The target is the sulfurtransferase complex subunit TusB from a Gammaproteobacteria bacterium.

Target sequence: MSTLHTISKSPAKGLLSSCAPLLKQGDALMLLEDGVYYSYQNELDDLLAKGFEVYCLSEDLLARGPADKNLAESKLLDYEGFVDLCCEHDKLVNWF

Starting binder: MSPIVFPFSRSKGERIREVLKFLLEMLEGLLRAAKDDRRSKDQRRRLVEAKKHFEKKLKELDNN

Modelled complex:
Amino acid sequence: MSTLHTISKSPAKGLLSSCAPLLKQGDALMLLEDGVYYSYQNELDDLLAKGFEVYCLSEDLLARGPADKNLAESKLLDYEGFVDLCCEHDKLVNWF
Amino acid sequence: MSPIVFPFSRSKGERIREVLKFLLEMLEGLLRAAKDDRRSKDQRRRLVEAKKHFEKKLKELDNN
């Protein structure tokens, strides 16, 4: 059983600190809306170093800034990729 | 702060349908929020296009 977590609020809301302790082996994190701002910051470094998969919605990232700057090593997905990712997991946990 | 949990069906046919319905509800919510913000005209257009796309996909699944 695996869980896909989504965060849709900016780093200022601090939801990653609530979400990160709940991630288990096989879980993934998807950044949506203002949550894509985590990709410009180093707060993802610990999760990525532990081997967790972190994804970012390309539509939301592009709407907010250039995709080619100082991104954390999150993987980019469009809406089709997000659908596929949801289908790979047994449940969705949305933080907003 | 409590997150919202959405468990999916084990059946792949039902899971894709559930995921599309979730995505459409999310897009509709985003469109409602964007109605109050004139600065987001381009974002609203992209959301309308995405919503139309996934409505078509869900309808195709229901017809087959």

All structures and binding outcomes here are computational predictions, and none has been measured.

What happens on changing binder arginine 46 to isoleucine and lysine 57 to tyrosine? Both lie in the second helix, where Arg46 has no regular target partner and Lys57 forms a salt bridge with target Glu80.

Prediction: Binding is much weaker, and the starting binder remains the incumbent. No reliable complex emerges, so the cause is uncertain, though losing the charge pair may contribute.

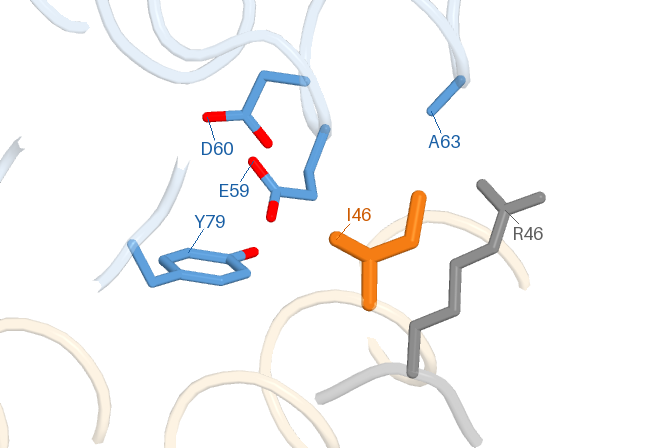
Arginine 46 to isoleucine, with the old side chain gray, the new one orange, and target Glu59, Asp60, Ala63 and Tyr79 blue. The close-ups each come from a single predicted structure, whose polar contacts are dashed; the text follows the consensus of the predictions, so the two can differ.

What about proline 7 to glutamine with arginine 15 to tyrosine? Pro7, in the binder's strand, grazes target Asp90 and Lys91. Arg15, in the first helix, pairs with target Asp90 and hydrogen-bonds to the backbone of Cys87 and His89.

Prediction: The effect is strongly negative, and the binder cannot be placed with confidence. Tyrosine probably cannot replace arginine's charge and multiple hydrogen bonds, although losing the proline may also matter.

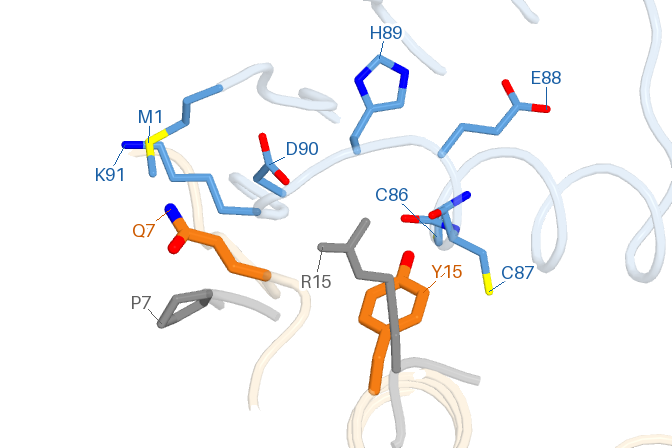
Arginine 15 to tyrosine and proline 7 to glutamine, overlaid on the incumbent's pose beside target Cys87, His89, Asp90 and Lys91.

How does a design with methionine 1 to phenylalanine and leucine 30 to aspartate fare? The terminal Met1 touches target Leu15, while Leu30, in the first helix, rests against target Glu33.

Prediction: Binding is reduced. Phe1 moves to target Phe96, and Asp30 sits near target Glu33 and Asp60, where repulsion between negative charges is a likely cost.

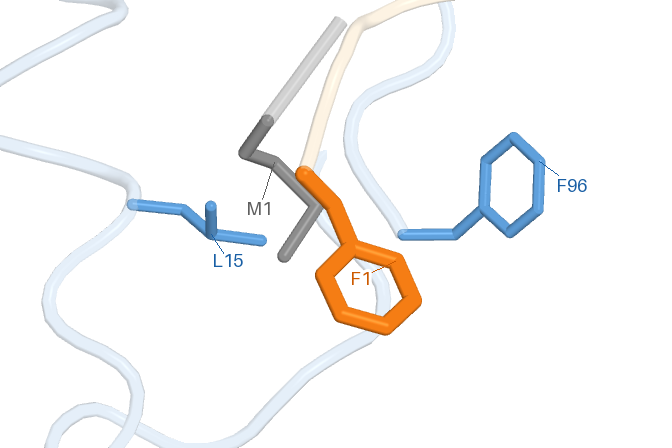
Methionine 1 to phenylalanine, with target Leu15 and Phe96.

What follows from isoleucine 4 to asparagine and valine 5 to leucine in the strand? Ile4 shares a backbone hydrogen bond with target Asn94 and leans on Phe96. Val5 touches target Val93.

Prediction: The pair is expected to reduce affinity sharply. Asn4 keeps the backbone bond but leaves target Phe96, Leu5 adds target Lys91, and packing shifts elsewhere. Backbone pairing alone may be insufficient without nonpolar support.

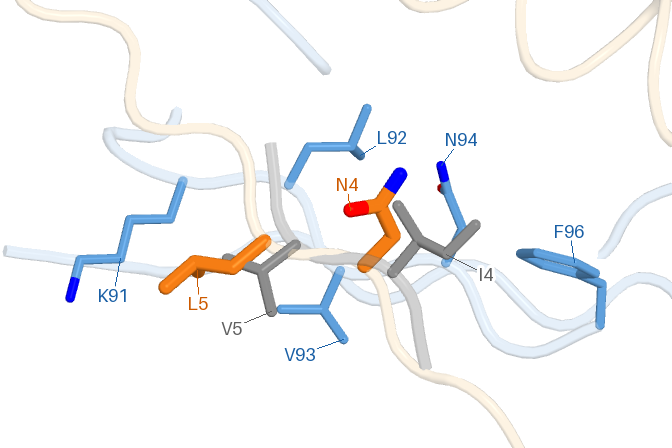
Isoleucine 4 to asparagine and valine 5 to leucine, along target Lys91 through Asn94 and Phe96.

How does the first helix respond to leucine 20 to arginine and leucine 23 to isoleucine? Leu20 meets target Val83, and Leu23 meets target Tyr79 and Phe82.

Prediction: Binding is far weaker, with no dependable arrangement of the chains. A charge against this nonpolar patch is a plausible cause, but the substitutions cannot be separated.

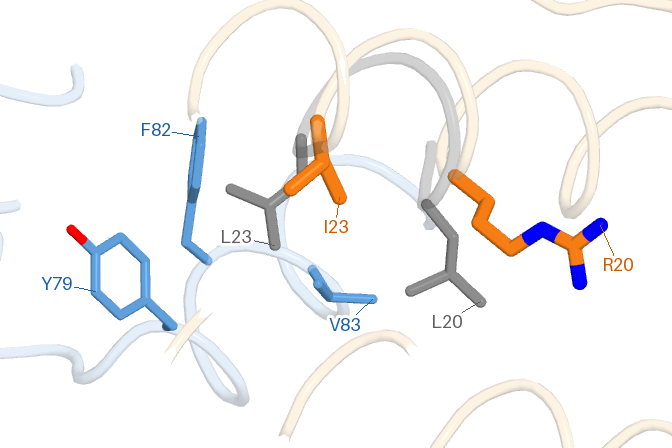
Leucine 20 to arginine and leucine 23 to isoleucine, superimposed on the incumbent's pose near target Tyr79, Phe82 and Val83.

What comes of methionine 1 to glycine and phenylalanine 8 to leucine? Met1 touches target Leu15. Phe8, in a loop, contacts target Cys86, Asp90, Lys91 and Leu92, with a backbone hydrogen bond to Asp90.

Prediction: Binding is improved, and this design becomes the incumbent. Gly1 only brushes target Leu15 and Trp95, while Leu8 retains the backbone bond and contact with target Asp90 and Leu92. The sparser contacts do not explain the gain.

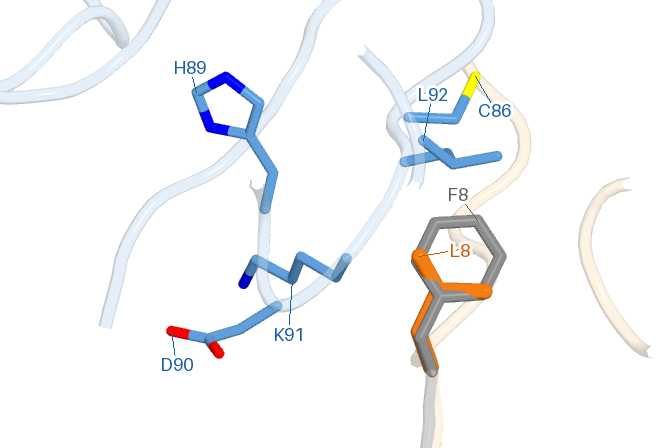
Phenylalanine 8 to leucine, with target Cys86, Asp90, Lys91 and Leu92.

What if the first helix takes phenylalanine 22 to tyrosine and leucine 23 to arginine? Phe22 lies against target Phe82, Leu92 and Asn94, and Leu23 against target Tyr79 and Phe82.

Prediction: The effect is negative. Tyr22 hydrogen-bonds to target Asn94 but loses Phe82, and Arg23 keeps only target Phe82. Binder Leu27 and His53 also lose their partners. New polar contacts, including a salt bridge from binder Lys12 to target Glu88, apparently fail to repay the lost packing.

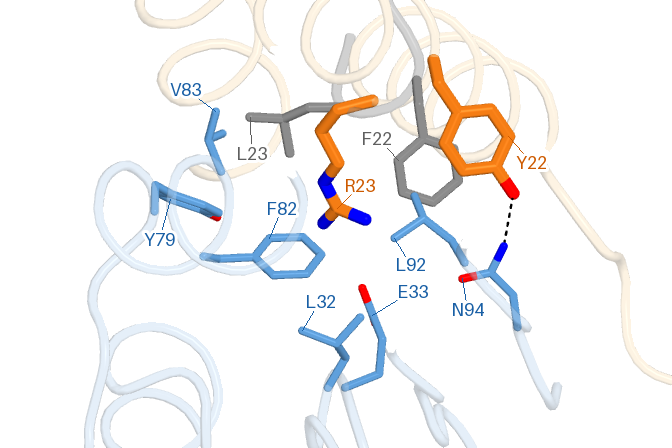
Phenylalanine 22 to tyrosine and leucine 23 to arginine, with target Tyr79, Phe82, Leu92 and Asn94.

Where do proline 3 to asparagine and leucine 8 to tyrosine lead? Pro3, in the strand, touches target Val93 and Trp95, while Leu8 touches target Asp90 and Leu92.

Prediction: Binding is greatly reduced, and no trustworthy complex forms. Asparagine may suit its nonpolar neighbours poorly, and tyrosine's hydroxyl may be hard to accommodate.

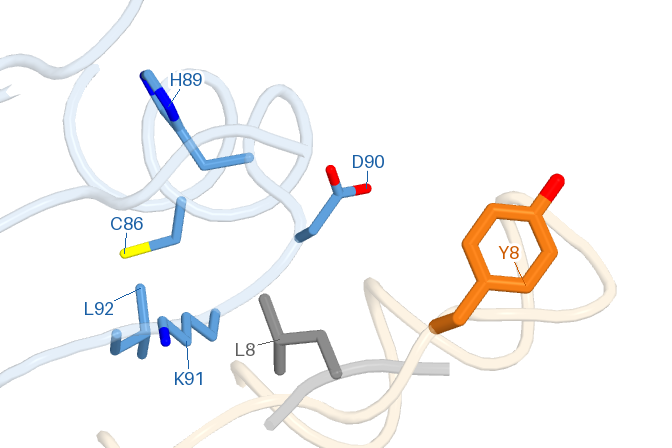
Leucine 8 to tyrosine, laid over the incumbent's pose near target Cys86, Asp90 and Leu92.

What results from isoleucine 16 to valine and leucine 23 to valine? From the first helix, Ile16 reaches target Cys87, and Leu23 reaches target Tyr79 and Phe82.

Prediction: These substitutions are expected to enhance affinity, and both carry forward. Val16 keeps target Cys87, Val23 meets target Phe82 and Val83, and binder Met26 and Leu47 gain contact with target Tyr79. Shorter nonpolar side chains may let the helices settle more snugly.

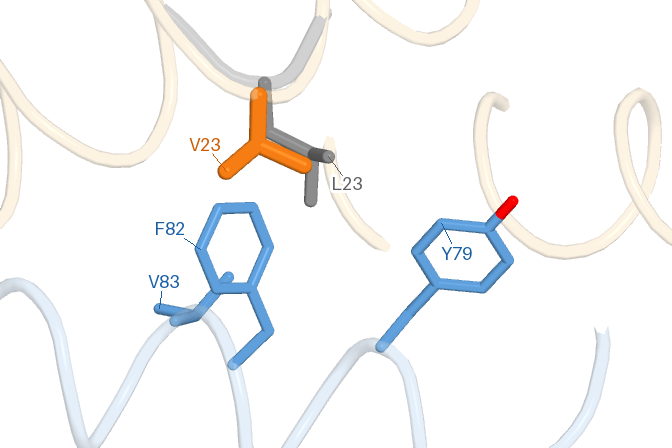
Leucine 23 to valine, with target Tyr79, Phe82 and Val83.

How about methionine 26 to glutamine and leucine 47 to phenylalanine? Met26, in the first helix, covers target Tyr79 and Phe82. Leu47, in the second, also touches that tyrosine.

Prediction: Binding is weaker. Phe47 still reaches target Tyr79, but Gln26 makes no lasting contact, suggesting that a polar amide replaces methionine poorly against aromatic rings.

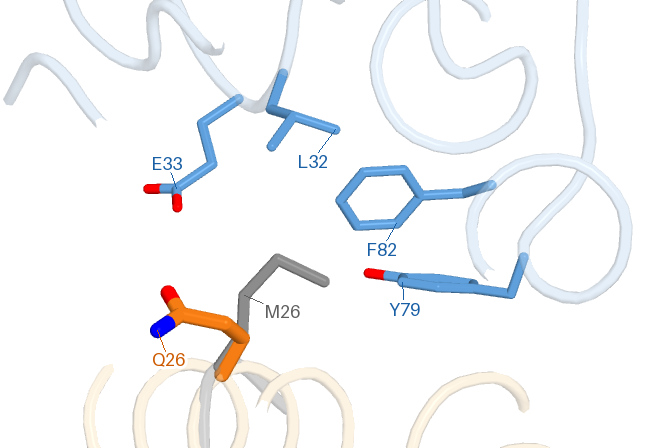
Methionine 26 to glutamine, with target Leu32, Glu33, Tyr79 and Phe82.

What is the effect of valine 23 to glycine and phenylalanine 54 to tryptophan? Val23 contacts target Phe82 and Val83. Phe54, in the second helix, contacts target Tyr79, Glu80 and Val83.

Prediction: The effect is strongly negative, leaving the binder's position unresolved. Glycine removes packing and may loosen the helix, while tryptophan may crowd its neighbours.

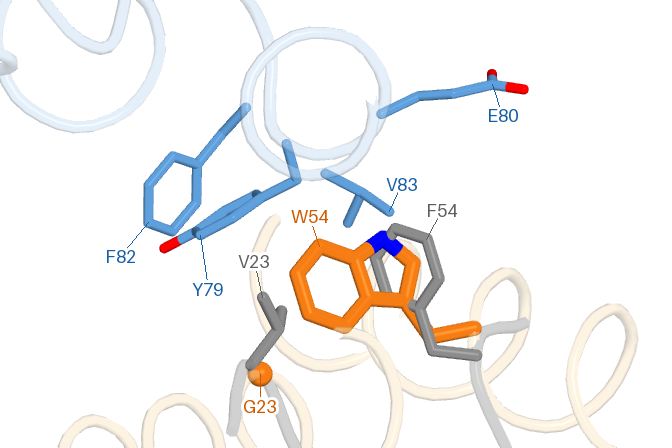
Valine 23 to glycine and phenylalanine 54 to tryptophan, with target Tyr79, Glu80, Phe82 and Val83.

And phenylalanine 22 to tryptophan with phenylalanine 54 to tyrosine? Phe22 sits among target Phe82, Leu92 and Asn94, and Phe54 among target Tyr79, Glu80 and Val83.

Prediction: Binding is much weaker. Trp22 keeps the same partners, and Tyr54 hydrogen-bonds to the backbone of target Tyr79 but leaves Glu80. Binder Val23 loses target Val83, and binder Met26 loses both aromatic partners, so the added bulk may wedge the surfaces apart.

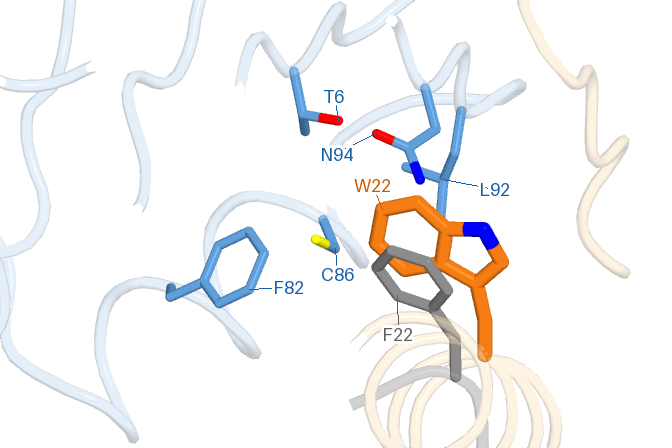
Phenylalanine 22 to tryptophan, with target Phe82, Cys86, Leu92 and Asn94.

What do leucine 30 to threonine and leucine 47 to phenylalanine do together? Leu30 rests on target Glu33, and Leu47 on target Tyr79.

Prediction: They are expected to destabilize the complex. Thr30 scarcely reaches target Glu33, while Phe47 retains target Tyr79. Lost contact at position 30 could be responsible, but Phe47 has now appeared in two designs with weaker predicted binding.

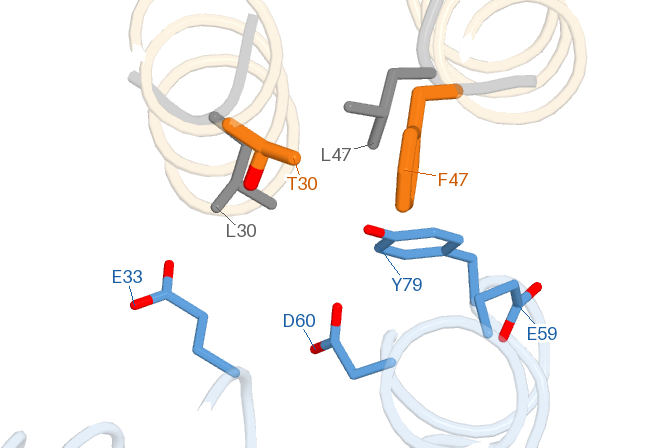
Leucine 30 to threonine and leucine 47 to phenylalanine, with target Glu33, Glu59, Asp60 and Tyr79.

How do glycine 1 to threonine and valine 19 to leucine compare with the incumbent? Gly1 skims target Leu15 and Trp95. Val19, in the first helix, nestles among target Val83, Cys86 and Cys87.

Prediction: Binding is sharply reduced, with no credible placement. Leucine may overfill valine's space, though a role for Thr1 cannot be excluded.

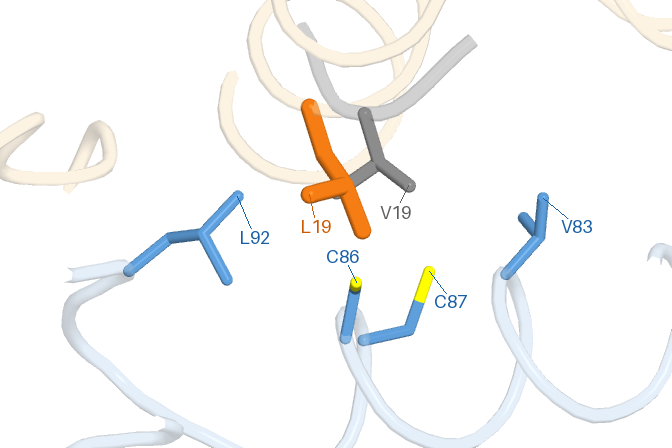
Valine 19 to leucine, with target Val83, Cys86, Cys87 and Leu92.

What happens with proline 3 to valine and leucine 30 to lysine? Pro3 contacts target Val93 and Trp95, and Leu30 contacts target Glu33.

Prediction: Binding is stronger, making this design the incumbent. Lys30 forms salt bridges with target Glu33 and Asp60 and touches Tyr79, which binder Leu47 releases. Val3 keeps target Trp95, and binder Ser2 gains packing and a backbone hydrogen bond with target Phe96. Complementary charge and longer strand pairing may both help.

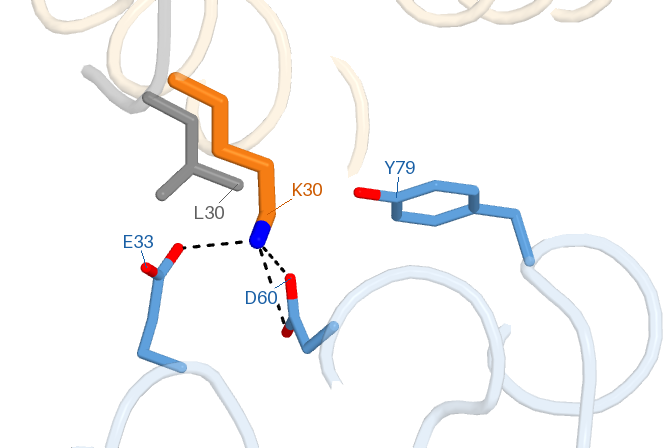
Leucine 30 to lysine, with target Glu33, Asp60 and Tyr79.

What about serine 2 to glycine and phenylalanine 6 to valine? These strand residues touch target Phe96 and Leu92, respectively, each with a backbone hydrogen bond.

Prediction: Binding is essentially unchanged, and the incumbent stays. Gly2 loses its packing, but Val6 still touches target Leu92 and both backbone bonds persist, which may explain the tolerance.

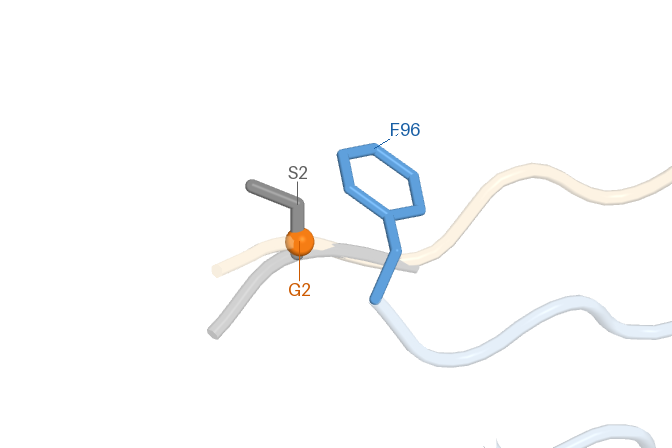
Serine 2 to glycine, with target Phe96.

The best design overall carries Gly1, Val3, Leu8, Val16, Val23 and Lys30. Its complex is modelled confidently, and its predicted binding is much stronger than the starting binder's.

Final binder: GSVIVFPLSRSKGERVREVLKFVLEMLEGKLRAAKDDRRSKDQRRRLVEAKKHFEKKLKELDNN

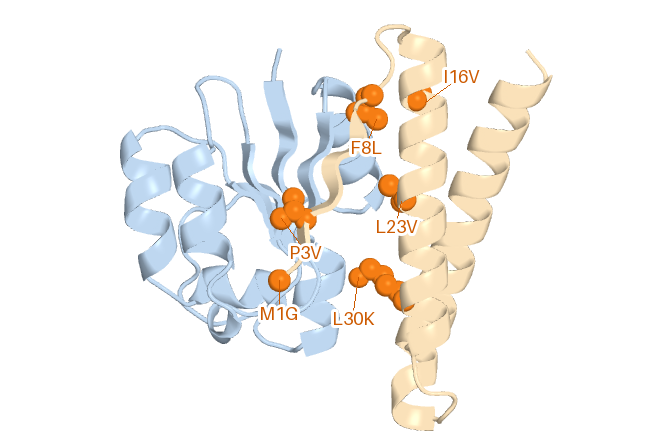
The final complex, with the target pale blue, the binder pale orange and the substituted side chains as orange spheres.

The predictions favor a binder whose positions 2, 4, 6 and 8 pair through the backbone with target Phe96, Asn94, Leu92 and Asp90, supported by nonpolar side chains at 3, 4 and 8. Against the target helix from Tyr79 to Cys87, they favor valines at binder positions 16, 19 and 23, together with Leu20, Phe22, Met26 and Phe54. Around this core, they favor positive charges: Arg15 for target Asp90, Lys30 for target Glu33 and Asp60, and Lys57 for target Glu80. Because the substitutions come in pairs, each individual preference is an inference. The likely things to avoid are polar or charged groups in the core, extra bulk at 19, 22 or 54, glycine at 23, and a negative charge at 30.